# Reading a minibinder's interface with a LexA-type protein

The starting design is an 83-residue helical minibinder, and its target is a LexA repressor DNA-binding domain-containing protein from Bacillaceae.

Target: MFYYEEEHISRADRMKKQEEEIYTIIKDFIMKNKYSPSILEITKKSSVASKSTVFAYMHRLKNKGLIDWKPGTPRSISLTTLTEKAQ

Starting design: SEEEEEEEIHDKLEKEISYEIYQIYENYVNPKSSSMSPKDNIKEIDKLIKKLEKEVKNLDFKEEYELYISILKELKELFKELL

Backbone model:
């Protein structure tokens, strides 16, 4: 992360980086623990300070087909990439 | 730096909107924590969608407002199933 001292990082680039961070947190949590993180657990590990912002990024990831979950069901996030069958 | 000021204003608005959306989601997940009925939540969702549709005029932030509208529409369908 040695490029972060550049003054102009567009809003879109910042959001893309945070979205990728949220995905990585979710993926690493599932691979380590063998169950889904809660929104609170994702938030605590992330650079974004609120569950509501994490929730918005989760929807961006779902729209891209990278994750899914069952609304109203805690700890129900799954990795949905069709070409990667994780163990 | 006018763009940086506009982004800060938009970031503040986005945080407010995402907070409202998340509170509506919490009403679905934890219904006993709220006095709002499914019908009350649907009315609140409709109000928020109308507010966001007025804000979509800003082309620099259009995708973000459209995302929030799509989330609200999904939440609306969840509450409708409880009717």
């Amino acid at each position: 992360m040695f490029y972060y001292e550049e003054e102009h990082i567009s809003r879109a680039d910042r959001m893309k980086k945070q979205e990728e961070e949220i995905y990585t947190i979710i993926k690493d949590f599932i691979m380590k623990n063998k169950y889904s993180p809660s929104i609170l657990e994702i938030t605590k590990k992330s650079s974004v300070a609120s569950k509501s912002t994490v929730f918005a990024y989760m929807h961006r990831l779902k729209n891209k087909g990278l994750i899914d979950w069952k609304p109203g069901t805690p700890r129900s996030i799954s990795l949905t990439t069709l070409t990667e069958k994780a163990q | 730096s006018e763009e940086e000021e506009e982004e800060e204003i938009h970031d503040k608005l986005e945080k407010e909107i995402s907070y409202e959306i998340y509170q509506i989601y919490e009403n679905y997940v934890n219904p006993k924590s709220s006095s709002m009925s499914p019908k009350d939540n649907i009315k609140e969702i409709d109000k928020l969608i109308k507010k966001l549709e007025k804000e979509v005029k800003n082309l620099d932030f259009k995708e973000e407002y459209e995302l929030y509208i799509s989330i609200l529409k999904e939440l609306k369908e969840l509450f409708k199933e409880l009717l």

The binder's first helix runs from target R11 and R14, past S52 and F55, to the loop at G72. Its third helix lies against target H59, R60 and P71. All structures and changes in binding here are computed, not measured. Each new design is compared with the best so far, the working design.

## The F55 patch and the third helix

Would Y to F at position 22, with E to K at 81, improve the binder? Y22 rests on target I39, K51, S52 and F55; E81 makes no lasting contact.

Result: Probably, yes, and both replacements stay. F22 keeps the same partners, and binder Y25 reaches target I39. This partly greasy patch may favor a ring without a hydroxyl, though K81 could also contribute.

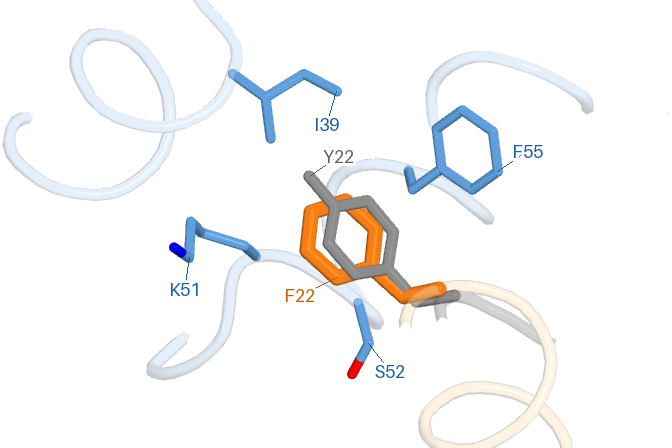
Y to F at 22 beside target I39, K51, S52 and F55, with the old side chain gray, the new orange and the target blue. Throughout, dashed lines are the polar contacts of just the one model drawn; the description keeps to bonds found in a majority of the models.

How does binding compare after E to F at position 74 and L to A at 78? Both old residues touch target P71, and E74 forms a salt bridge with target K62.

Result: Predicted binding is far worse, with no reliable placement on the target. Losing a charge pair and shrinking a hydrophobic contact could both hurt.

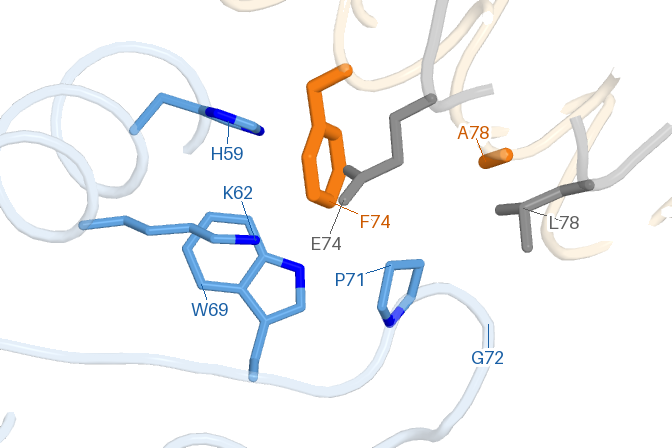
E to F at 74 and L to A at 78, near target K62 and P71.

Is L to I at position 67 likely to gain or lose affinity? L67 lies against target H59 and R60.

Result: Likely to lose it. I67 keeps R60 but not H59, perhaps because branching near the backbone limits its reach.

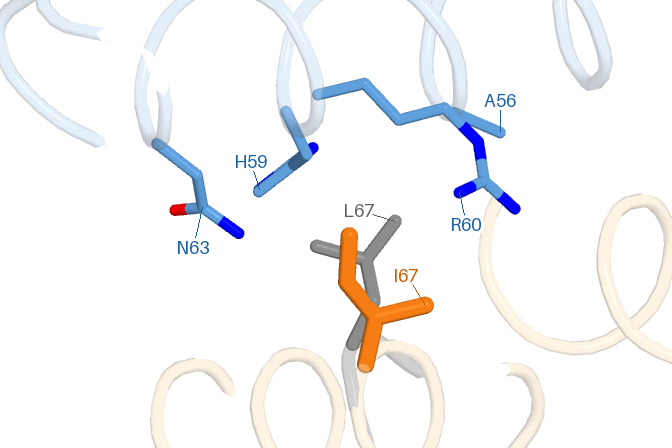
L to I at 67, near target H59 and R60.

## Around the target's arginines

What happens with H to F at position 10 and S to K at 35? H10 hydrogen-bonds to target R11, while S35 sits in a loop without steady target contact.

Result: Predicted binding increases, and both carry forward. F10 packs against R11, and binder Y25 gains a hydrogen bond to the target's G72 backbone. An aromatic face suits arginine, but the credit cannot be separated from K35, despite its lack of contact.

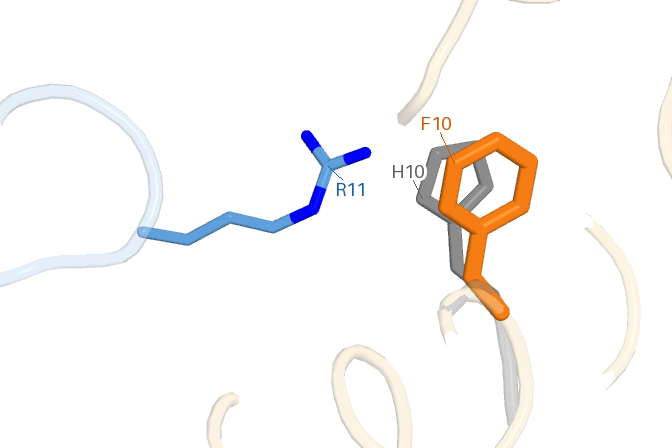
H to F at 10, beside target R11.

Would E to D at position 14 help? E14 forms a salt bridge with target R11.

Result: Probably not; it looks worse. D14 keeps the bridge, so the contacts leave the drop unexplained.

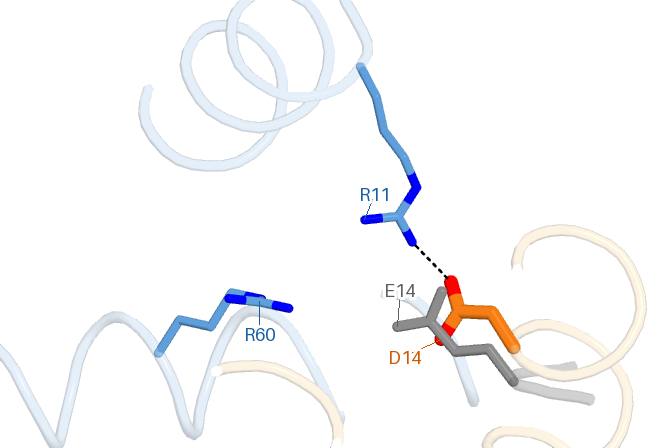
E to D at 14, near target R11 and R60.

How does the binder fare with E to S at position 14 and L to M at 67? E14 pairs with target R11; L67 touches target H59 and R60.

Result: It is predicted to bind worse. S14 loses its bridge, M67 trades H59 for target A56, and binder E7 takes over from D11 in pairing with R11. Either replacement could be responsible.

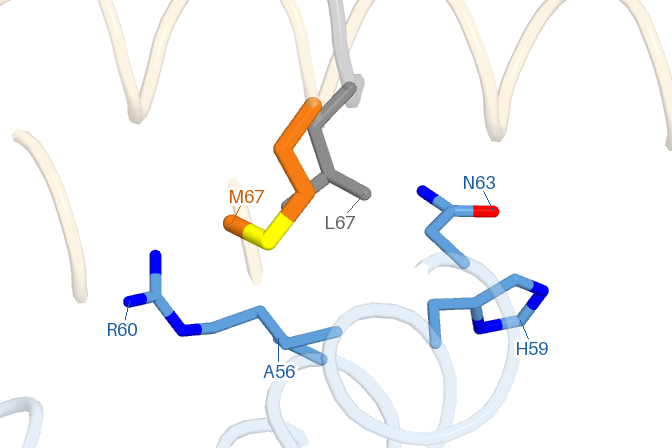
L to M at 67, near target A56, H59 and R60.

Should affinity rise or fall with F to D at position 10 and L to E at 67? F10 leans on target R11, and L67 on target H59 and R60.

Result: It likely falls sharply, and no convincing complex emerges. Acids near arginines sound attractive, but these sites may need nonpolar packing more.

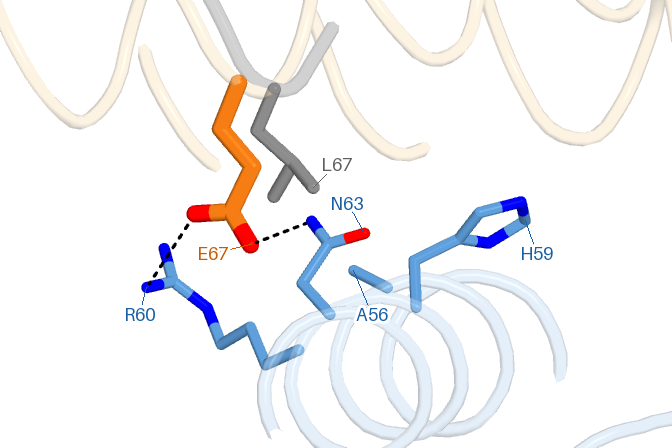
L to E at 67, near target H59 and R60.

## The target's S52 to K62 stretch

What follows from L to V at position 67 and E to L at 74? L67 contacts target H59 and R60; E74 here only grazes target H59 and K62.

Result: Predicted binding drops steeply. V67 misses H59, as isoleucine did, and L74 only brushes target H59 and P71. Shorter reach and lost charge may both matter.

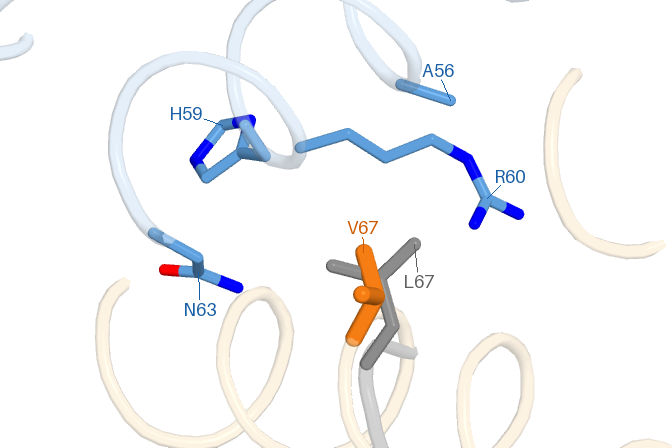
L to V at 67, near target H59 and R60.

Would Y to F at position 19, with F to R at 22, improve things? Y19 skims target S52, while F22 covers target I39, K51, S52 and F55.

Result: Probably not; it looks far worse, with no dependable binding position. A positive charge beside K51 is a plausible cause, though neither replacement is tested alone.

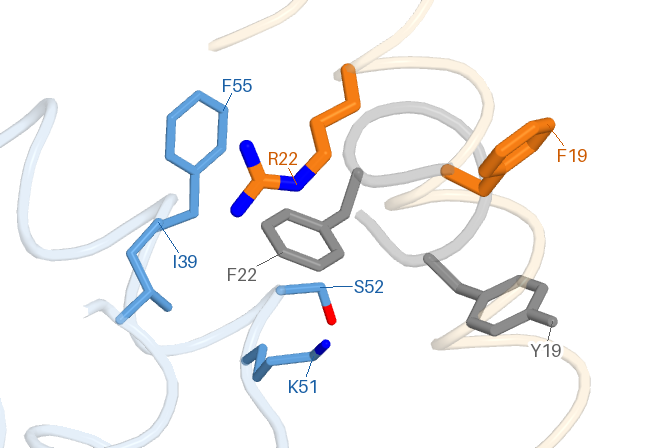
Y to F at 19 and F to R at 22, near target I39, K51, S52 and F55.

How does binding compare after L to F at position 67, where leucine meets target H59 and R60?

Result: It is predicted to be better, and F67 joins the working design. The ring holds both partners and adds target A56, while binder E14 gains a bridge to R60. A broad, flat side chain seems to cover this surface better.

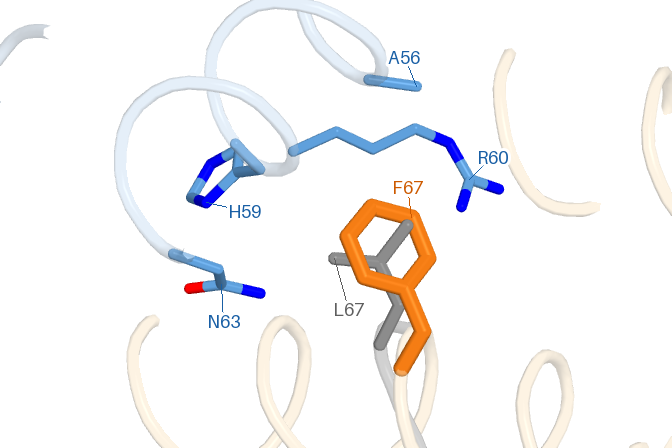
L to F at 67, near target A56, H59 and R60.

Are S to N at position 18 and V to A at 29 likely to gain or lose affinity? S18 touches target S52, and V29 target G72.

Result: Likely to gain, and both are kept. Each retains its partner, and binder Y28 now reaches target P71. The smaller alanine may let that loop settle closer, though N18 could matter as much.

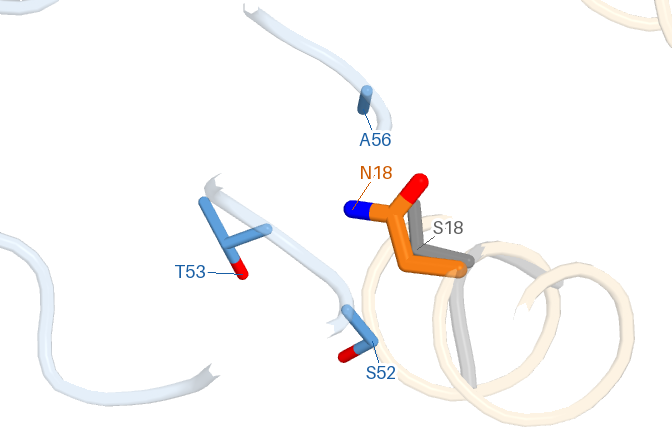
S to N at 18, near target S52, T53 and A56.

## The first helix, from R11 to the G72 loop

What happens with F to M at position 22 and Y to R at 28? F22 sits on target I39, K51, S52 and F55, and Y28 on target P71 and G72.

Result: Predicted binding decreases greatly. M22 keeps its partners, but R28 leaves the loop. That suggests the missing tyrosine matters, without clearing methionine.

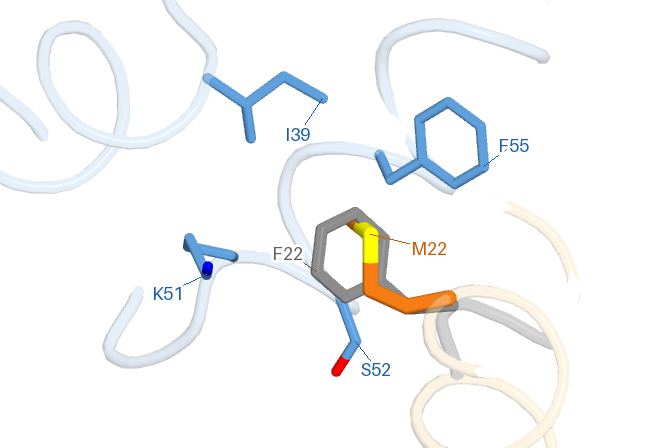
F to M at 22, near target I39, K51, S52 and F55.

Would F to I at position 10, where the ring lies on target R11, make a better binder?

Result: Probably not; it looks about unchanged, so F10 stays. I10 hardly reaches R11, and binder F61 loses touch with it too. Evidently a ring is not essential here.

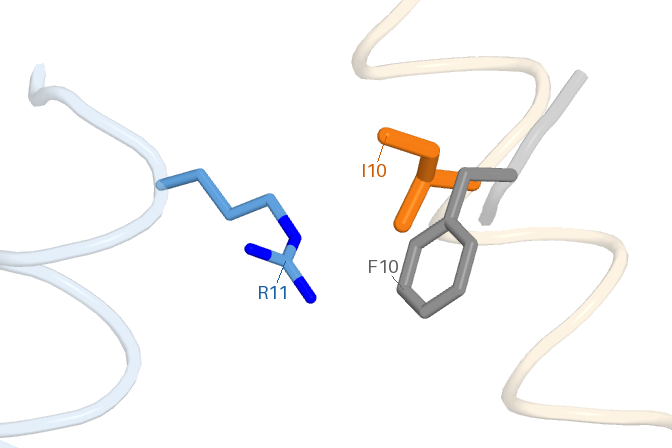
F to I at 10, beside target R11.

How does the binder compare after Y to F at position 25? Y25 packs against target F55 and P71 and hydrogen-bonds to the G72 backbone.

Result: Predicted binding is far worse, and the placement becomes uncertain. Only a hydroxyl is removed, which points to its hydrogen bond as an anchor.

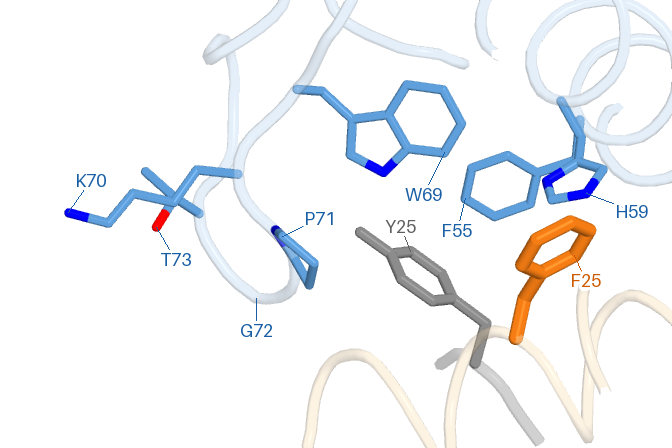
Y to F at 25, near target F55, P71 and G72.

Should we expect a gain or loss from E to K at position 7 and Y to Q at 28? E7 rests on target R11, and Y28 on target P71 and G72.

Result: A large loss of affinity is likely. K7 leaves R11, possibly repelled. Q28 hydrogen-bonds to the G72 backbone, but binder Y25 stops doing so, apparently a poor exchange.

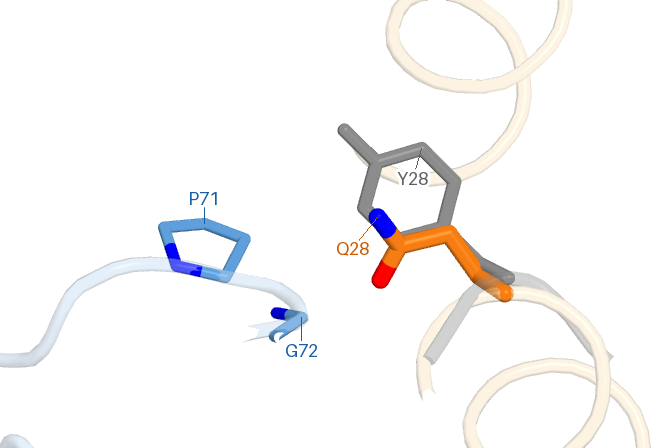
Y to Q at 28, beside target P71 and G72.

What happens with E to Q at position 14 and Y to F at 25? E14 bridges target R11 and R60; Y25 touches target F55 and P71 and bonds to G72.

Result: Predicted binding plunges, leaving no credible complex. F25 does this alone, so we learn little about Q14.

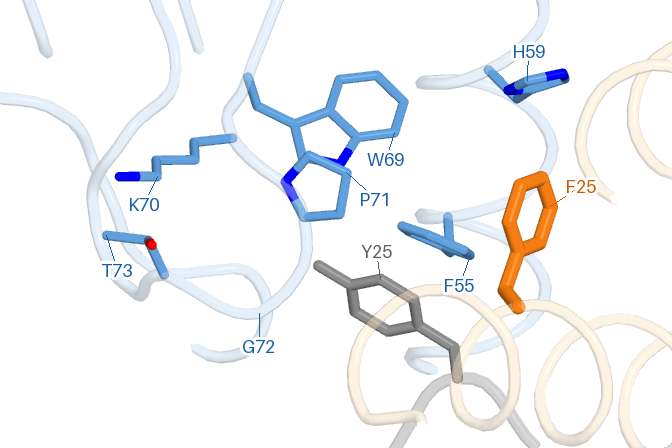
Y to F at 25, near target F55, P71 and G72.

Would Y to W at position 25, with E to V at 74, help? Y25 links target F55, P71 and G72, while E74 pairs with target K62.

Result: Probably not; it looks far worse. W25 keeps F55 and P71 and reaches target W69, but lacks the G72 hydrogen bond, and V74 loses its bridge. Extra bulk seemingly cannot make up for those polar contacts.

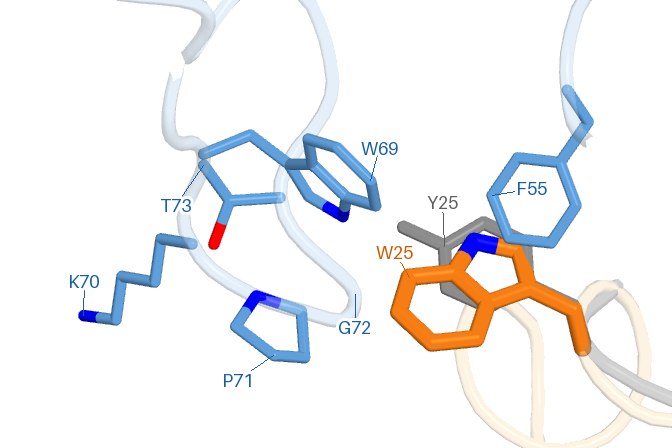
Y to W at 25, near target F55, W69, P71 and G72.

## What the target wants

The best design carries F10, N18, F22, A29, K35, F67 and K81. It is predicted to bind far better than the start, with a confidently modelled interface.

Final design: SEEEEEEEIFDKLEKEINYEIFQIYENYANPKSSKMSPKDNIKEIDKLIKKLEKEVKNLDFKEEYEFYISILKELKELFKKLL

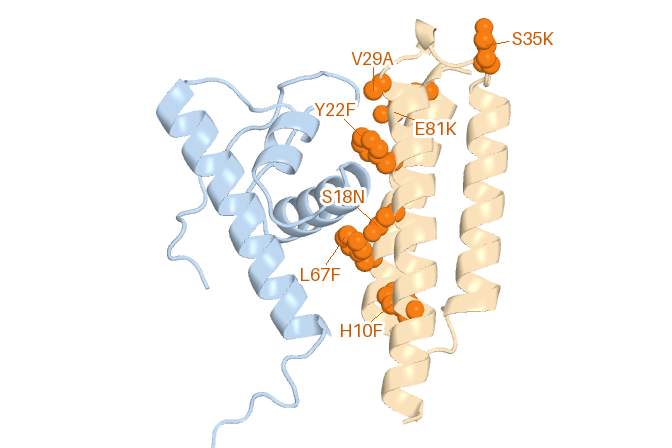
The final complex, target pale blue and binder pale orange, with side chains that differ from the start as orange spheres.

The predictions favor an aromatic core on the binder: phenylalanine at 22 on the target's I39 and F55 patch, phenylalanine at 67 across target H59 and R60, and tyrosines at 25 and 28 against the target's P71 and G72 loop. The hydroxyl of Y25 looks especially important.

Around that core, they favor binder acids D11, E14 and E64 facing target R11, with E14 also reaching R60. Binder position 10 accepts phenylalanine or isoleucine. E74 near target K62 and L78 on target P71 look worth keeping, though neither was changed alone.

They argue against shortening binder E14, putting isoleucine or valine at 67, or removing the hydroxyl at 25. Charged residues at 10, 22, 28 and 67 also look risky, on the weaker evidence of paired replacements.